Client: How does an antibody grip a surface crowded with positive charge? My target is ribosome-binding factor A from Bacteroidota, and the site is mostly helical, with arginines and lysines beside an aspartate and some hydrophobic side chains.

Target: MESRRQQKVASLLKDSMATYFMKKHGDFLGNRVLVSILSVSVTPDMGFARFYVSFLPDKEKQAMVDALNANVRKIRADIAKDLRHALRVIPVIEFYLDDSIAHASHMEELFKKLREEGEL

Starting antibody Fv: VH: EVQLVESGGGLVRPGRSLRLSCTVSGFTSTYSEESWVRQAPGKGLEWISFIRTGRITVTKEYAASVKGRFTISRDDSKNIAYLQMNSLKTEDTAVYYCTRPPEPKPGDLEDIFMGVWGQGTTVTVSS VL: DIQMTQSPSSLSASVGDRVTITCRTSQDVSNDLAWYQQKPGKAPKLLIFDASNLYTGVPSRFSGSGSGTVFTLTISSLQPEDFAAYYCQQGNLTPETFGQGTRLEIK

This is the structural model for those sequences.
Amino acid sequence: MESRRQQKVASLLKDSMATYFMKKHGDFLGNRVLVSILSVSVTPDMGFARFYVSFLPDKEKQAMVDALNANVRKIRADIAKDLRHALRVIPVIEFYLDDSIAHASHMEELFKKLREEGEL
Amino acid sequence: EVQLVESGGGLVRPGRSLRLSCTVSGFTSTYSEESWVRQAPGKGLEWISFIRTGRITVTKEYAASVKGRFTISRDDSKNIAYLQMNSLKTEDTAVYYCTRPPEPKPGDLEDIFMGVWGQGTTVTVSS
Amino acid sequence: DIQMTQSPSSLSASVGDRVTITCRTSQDVSNDLAWYQQKPGKAPKLLIFDASNLYTGVPSRFSGSGSGTVFTLTISSLQPEDFAAYYCQQGNLTPETFGQGTRLEIK
């Protein structure tokens, strides 16, 4: 079971990364793909963070997660600007697929909302 | 410096509701965490709940003794945390403290302990 | 929930004495333990965090030690203003439980 510290750091990372992708997702994956951060886990020493993500549409999801990992140094540097006052050290980041049915349903609902607001 | 001021305590009968407020001042971060801790007369401290807010995420946790009856929330525009207490019982009689980690600095949001406390607000639940 | 047991529940000591209060946890909490001081009618104040780190503004006569399941708070030379209740708290898992408290009387 993750400690309260791990959960707190994971929560901050999730919030910052989700915000980042809502503004910047086109930079890495093109305009027509939505990325959702579904969970974040952090190692006990706070050195490593895993981001479990889903994509909509998910046709080429492995290529998309590979693209995120190929750009992870820039992504980490960008969110570090947001988090430098909250965390002393930003963990090493890695992105993983999360294909759960709950995540897929959440993603479809979010696309519907964004389409209705004209943001897609 | 960060300061916390609680309000909303009072005398109520069992089964009724109260809402406590915790006004946070001196805070400059977009991430916040506030907790409620209570102390029954002559007793020790009991953690009740926390709320952690970011730009788009909210996390809430509750002690088993209050889960389902109490609801924590936050109005970020006013910098006020709330504790809505429904179905009050005589066992809920206590001084209620609002608390948080120290003023934000590098690493402050990794802090898990209660560096800043309000003065408390008294809730008395009595027939 | 993690059970927290302080000993002793109360004690009397004279100014200048060395005082030790022990906190035992029902499971390993690493170094995620804090000590608080509370005077009558006042909110608690943080003394020690992460088992052994002195909080800002706290006199150096206070110290903390321990890890895992057994922790101590030590006051090296008791002063009249140290009359208070003392609480430990684990922060490793929610709920962040407190010990039952130790009442220190100056005598």

Consultant: Burying a charge strips away its water, so the binder has to offer salt bridges or hydrogen bonds in return. Every structure and binding outcome discussed here is computed, not measured.

I number each chain sequentially, with HC for heavy and LC for light. At the start, HC E33 and LC D32, D50 and E96 face the target's basic cluster of R4, R5 and K8. CDR-H2 holds target D15, and CDR-H3 reaches target A86 and L87. The best design so far is the template for each variant.

Client: What does HC I56N, in CDR-H2, do?

Consultant: It is predicted to impair binding. Isoleucine packs against target A18 and M22. Asparagine keeps the backbone hydrogen bond to target D15 and adds a bond to T19, but gives up that packing. The hydrophobic contact is probably worth more than the new polar one.

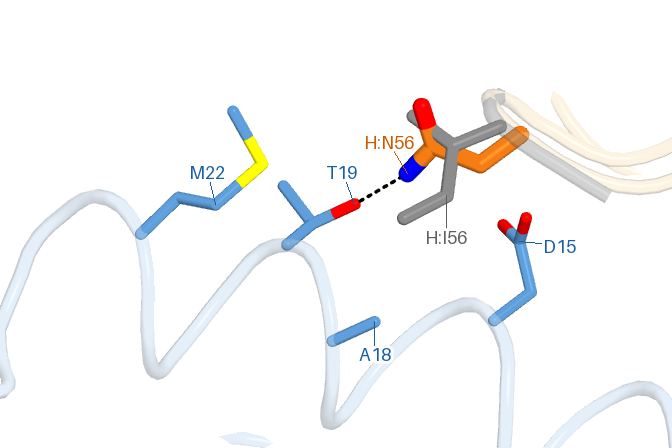
HC I56N beside target D15, A18, T19 and M22, with the old side chain gray, the new one orange and target residues blue. These views use one predicted model apiece and draw its polar contacts as dashes; only those that persist from model to model count as bonds in the text.

Client: And HC D108G with LC D32E/N92Y?

Consultant: Predicted affinity is about the same, so the template stays. LC E32 preserves the salt bridge to target R5, while LC Y92 keeps the backbone bond to target R4 and adds packing on S3. HC 108, in CDR-H3, only grazes the target as either residue.

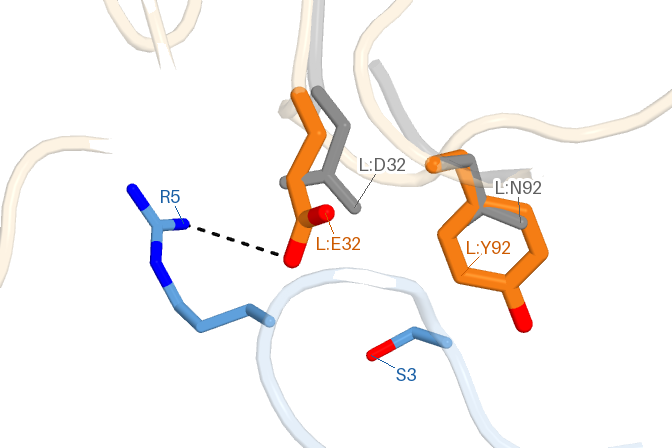
LC N92Y and D32E with target S3 and R5.

Client: What about HC E110D/I112V with LC G91R?

Consultant: This variant ranks far lower, with no reliable bound structure. In the template, HC E110 rests on target L87, HC I112 lies against target R5, and LC G91 skims target R4. Shorter CDR-H3 side chains could loosen the fit, and a new arginine could repel R4, but the effects cannot be separated.

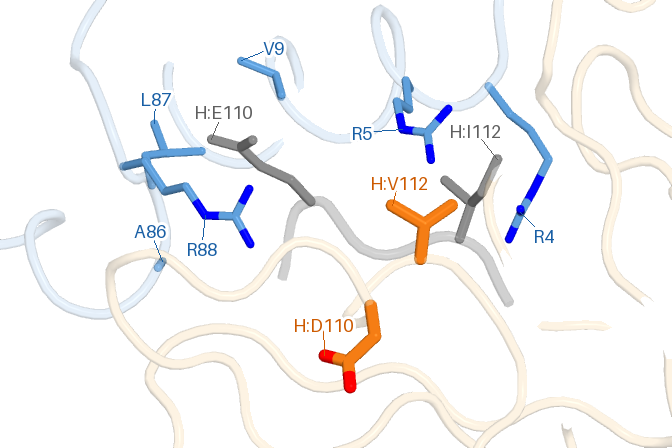
HC E110D and I112V overlaid on the template's pose, near target R4, R5, A86 and L87.

Client: How does HC E33D/R55Q/T57K fare?

Consultant: It is expected to be a much weaker binder, and its placement is uncertain. The template has salt bridges from HC E33 to target R4 and K8 and from HC R55 to target D82, while HC T57 hydrogen-bonds to target D15. Shortening the acid, removing the arginine or crowding D15 could each contribute.

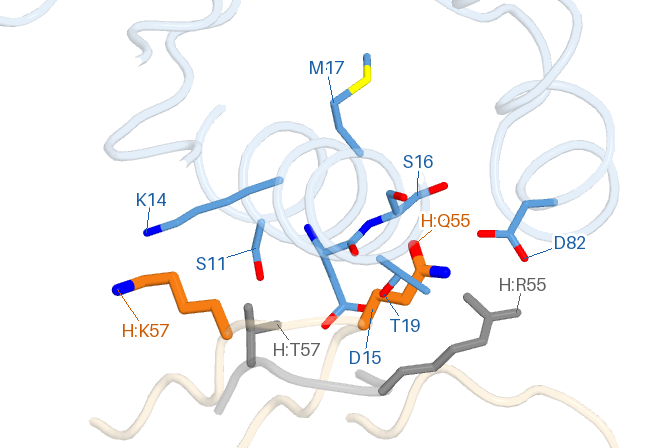
HC R55Q and T57K overlaid on the template's pose, near target K14, D15, T19 and D82.

Client: What happens with LC D32I alone, in CDR-L1?

Consultant: Predicted affinity decreases sharply, and no dependable complex emerges. Isoleucine cannot replace the aspartate's salt bridge to target R5. Since the variant with glutamate here holds its rank, the negative charge seems to matter more than the exact length.

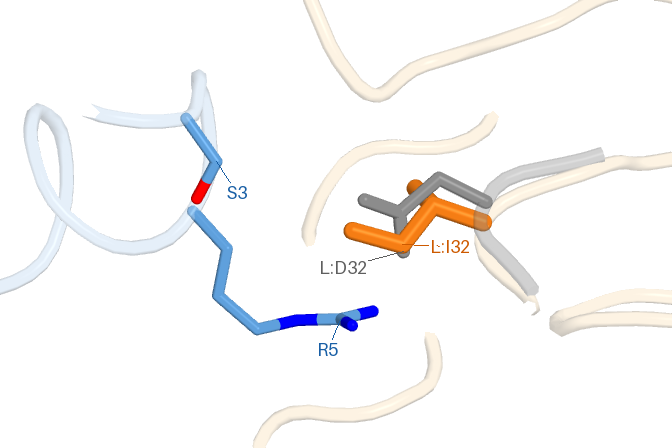
LC D32I with target S3 and R5.

Client: And HC D108L?

Consultant: This mutation is predicted to improve binding, and the variant becomes the template. Aspartate hardly reaches target A86, whereas with leucine the two backbones form a hydrogen bond. The side chain does not make that bond, so I infer that it helps the loop settle against the target.

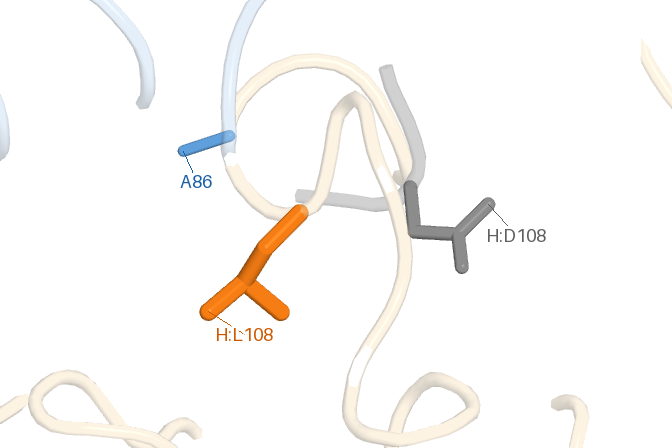
HC D108L next to target A86.

Client: On that template, what about HC I56F/I112R with LC D32G?

Consultant: The variant is predicted to bind far more weakly, with no trustworthy pose. Glycine removes the LC D32 bridge to target R5, which may be explanation enough. HC R112 also puts positive charge where isoleucine lies against target R4 and R5, and HC F56 may be too bulky beside target A18 and M22.

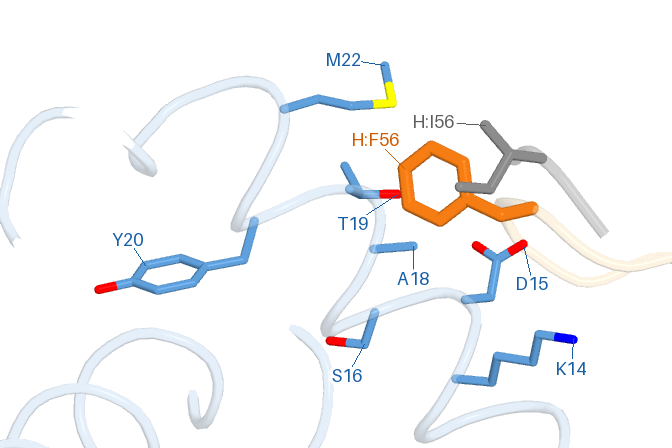
HC I56F overlaid on the template's pose, near target D15, A18, T19 and M22.

Client: Does HC I56N behave differently alongside HC L108?

Consultant: No, it again ranks lower. Asparagine makes the same trade, bonding to target T19 and leaving A18 and M22. A new backbone bond from HC E110 to target A86 does not make up for it, which strengthens the case for hydrophobic contact at HC 56.

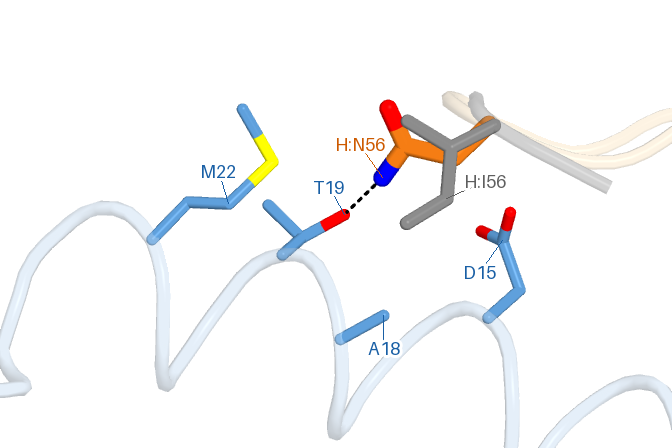
HC I56N with target D15, A18, T19 and M22.

Client: What about its neighbor, HC T57S?

Consultant: The ranking is essentially unchanged, and threonine stays. Serine loses the packing on target K14 and D15 but retains the backbone and side-chain hydrogen bonds to D15. The hydroxyl looks like the useful part, with the methyl group dispensable.

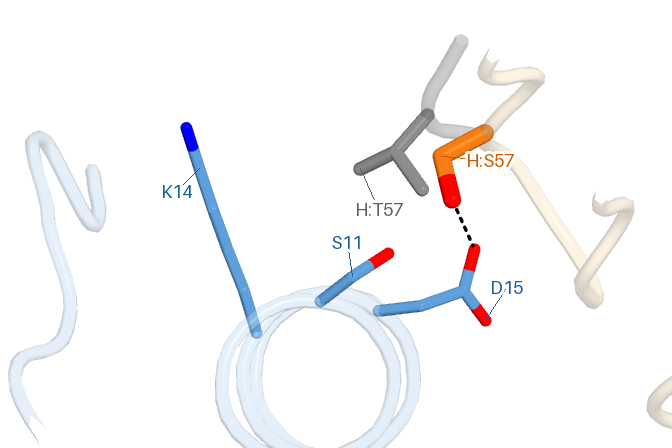
HC T57S with target S11, K14 and D15.

Client: And HC E33G, in CDR-H1?

Consultant: It is predicted to impair binding severely, leaving no credible docked structure. Glutamate pairs with target R4 and K8, and glycine offers them nothing. As a lone mutation, it points to this acid as an anchor, though glycine's flexibility may also play a part.

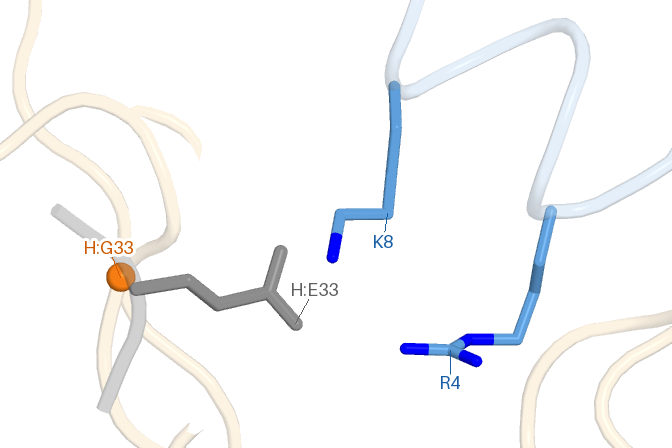
HC E33G overlaid on the template's pose, with target R4 and K8.

Client: How does LC T94I do, in CDR-L3?

Consultant: Predicted affinity decreases. Threonine just brushes target R4. Isoleucine packs against it, but the backbone hydrogen bond from HC I112 to R4 disappears. The added hydrophobic bulk may nudge the arginine out of a better arrangement.

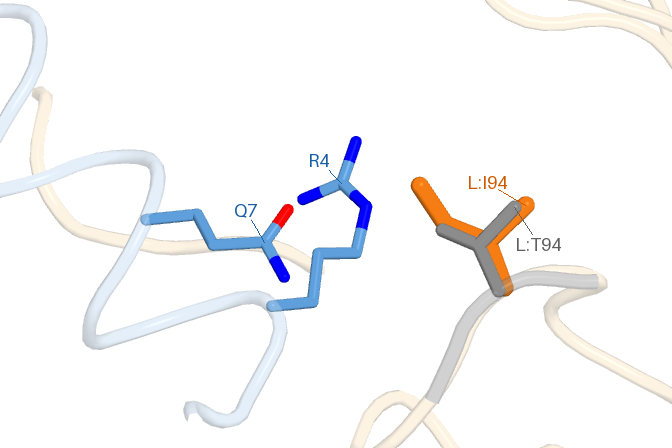
LC T94I with target R4 and Q7.

Client: What about HC D111W, in CDR-H3?

Consultant: It ranks about level with the template and is not kept. Both residues hydrogen-bond to target K8 through their backbone, which probably explains why such a different side chain is tolerated.

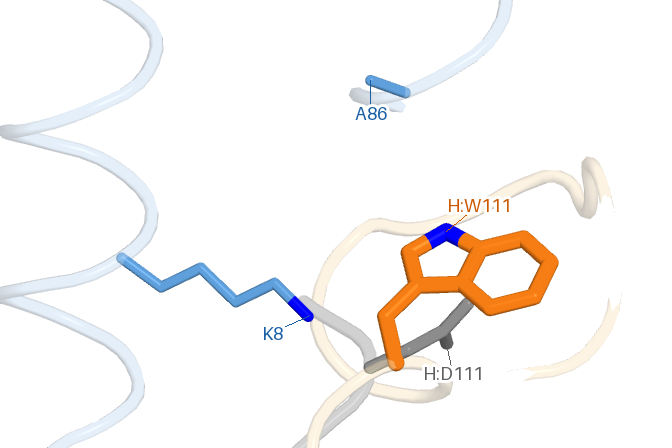
HC D111W with target K8 and A86.

Client: And LC G91P?

Consultant: Predicted binding hardly moves, so glycine remains. In place of a glancing contact with target R4, proline makes a backbone hydrogen bond to it, and HC E110 gains a bond to the backbone of target R88. The contacts do not explain why these additions bring no benefit.

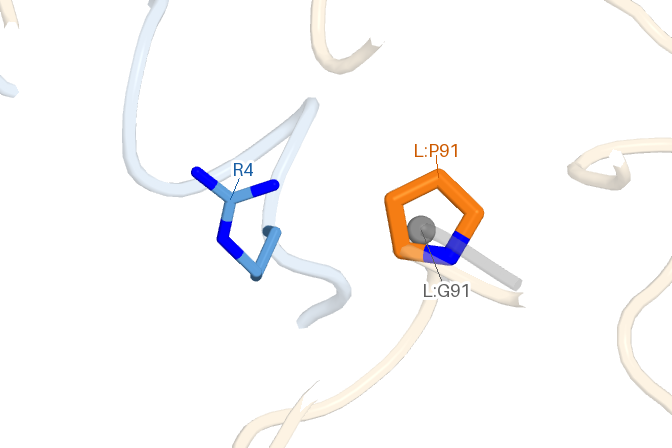
LC G91P beside target R4.

Client: What does LC T94Q do?

Consultant: It is expected to be neither a stronger nor a weaker binder, and the template stands. Like threonine, glutamine only skims target R4, although HC L109 loses its packing on target L12. A flexible polar side chain seems easier to accommodate here than isoleucine.

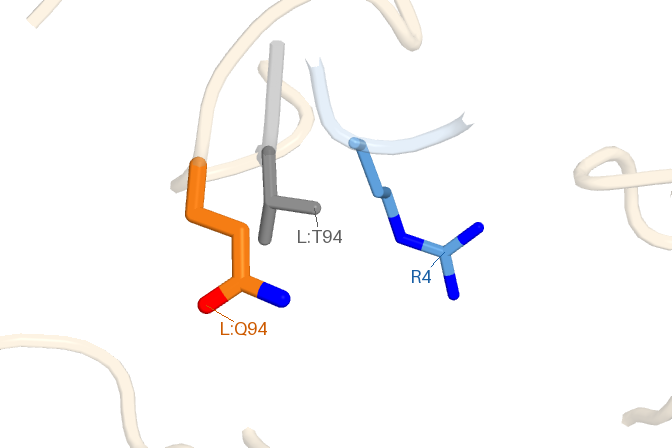
LC T94Q beside target R4.

Client: How about HC G107T/L108W/I112F?

Consultant: This variant ranks far lower. HC T107 loses glycine's faint contact with the target. HC W108 spreads over target H85 to R88 but lacks the backbone bond to A86. HC F112 still lies on target R4, without the hydrogen bond to it or the packing on R5. Larger side chains may distort CDR-H3, though no single mutation can be blamed.

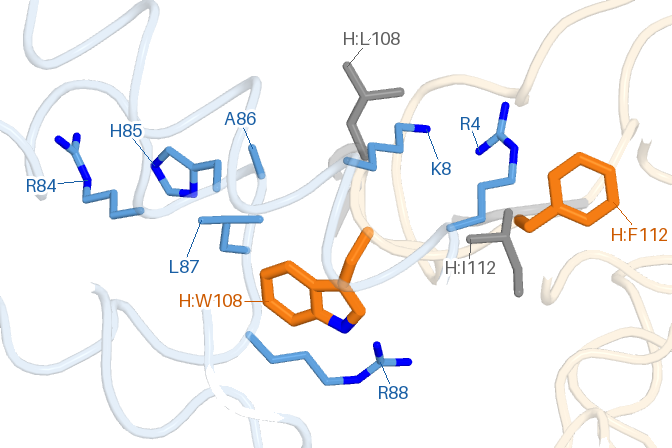
HC L108W and I112F with target R4, K8 and R84 to R88.

Client: And HC Y31F/R55K with LC N92Y?

Consultant: Together they are predicted to improve binding, and all are carried forward. In CDR-H1, HC F31 gives up tyrosine's hydrogen bond to target D15 and packs on target K8, S11 and L12. HC K55 keeps its backbone bond to target D15 but loses the T19 contact and the D82 salt bridge. LC Y92 adds packing on target S3.

Elsewhere, LC D50 gains a salt bridge to target R88, and HC E110 bonds to that residue's backbone. The interface may be seating itself better overall, but the credit cannot be divided, and LC N92Y also appears in a variant that merely ties.

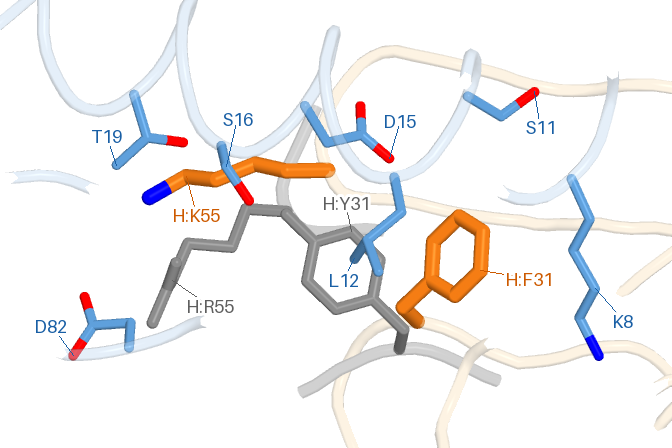
HC Y31F and R55K with target K8, S11, L12, D15, T19 and D82.

Client: Which design comes out best overall?

Consultant: The one carrying HC Y31F/R55K/D108L and LC N92Y. It is predicted to bind far more tightly than the starting antibody, with a confidently modelled interface.

Final sequence: VH: EVQLVESGGGLVRPGRSLRLSCTVSGFTSTFSEESWVRQAPGKGLEWISFIRTGKITVTKEYAASVKGRFTISRDDSKNIAYLQMNSLKTEDTAVYYCTRPPEPKPGLLEDIFMGVWGQGTTVTVSS VL: DIQMTQSPSSLSASVGDRVTITCRTSQDVSNDLAWYQQKPGKAPKLLIFDASNLYTGVPSRFSGSGSGTVFTLTISSLQPEDFAAYYCQQGYLTPETFGQGTRLEIK

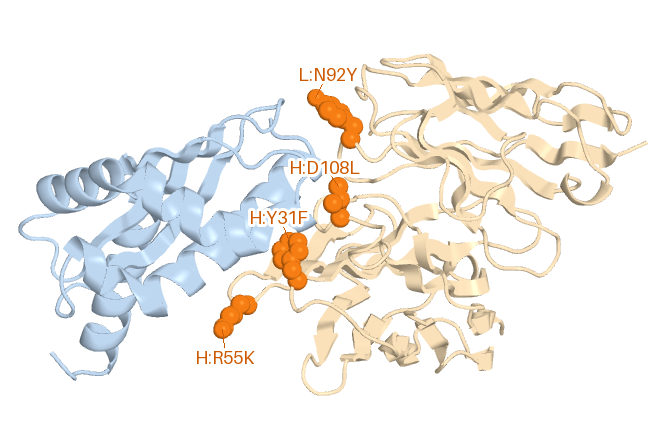
The whole final complex, with the target pale blue, the binder pale orange and side chains that differ from the start as orange spheres.

Client: So what does this target want from a binder?

Consultant: The predictions favor acids facing its arginines: HC E33 and LC E96 at target R4, and LC D32 and D50 at target R5. The evidence is clearest for HC 33 and LC 32. In the final model, HC E110, HC D111 and LC D50 also pair with target R88.

Around target D15, they favor backbone hydrogen bonds from CDR-H2, a small hydroxyl side chain at HC 57 and a hydrophobic isoleucine at HC 56. Leucine suits HC 108, beside target A86. The best combination also has phenylalanine at HC 31 against target L12, lysine at HC 55 and tyrosine at LC 92 over target S3.

They argue against removing the anchoring acids, asparagine at HC 56 and isoleucine at LC 94. HC I112 is best left alone, and new arginines kept away from the basic cluster, though both warnings rest on combined mutations. An extra contact is not necessarily a predicted gain, especially when it displaces an existing one.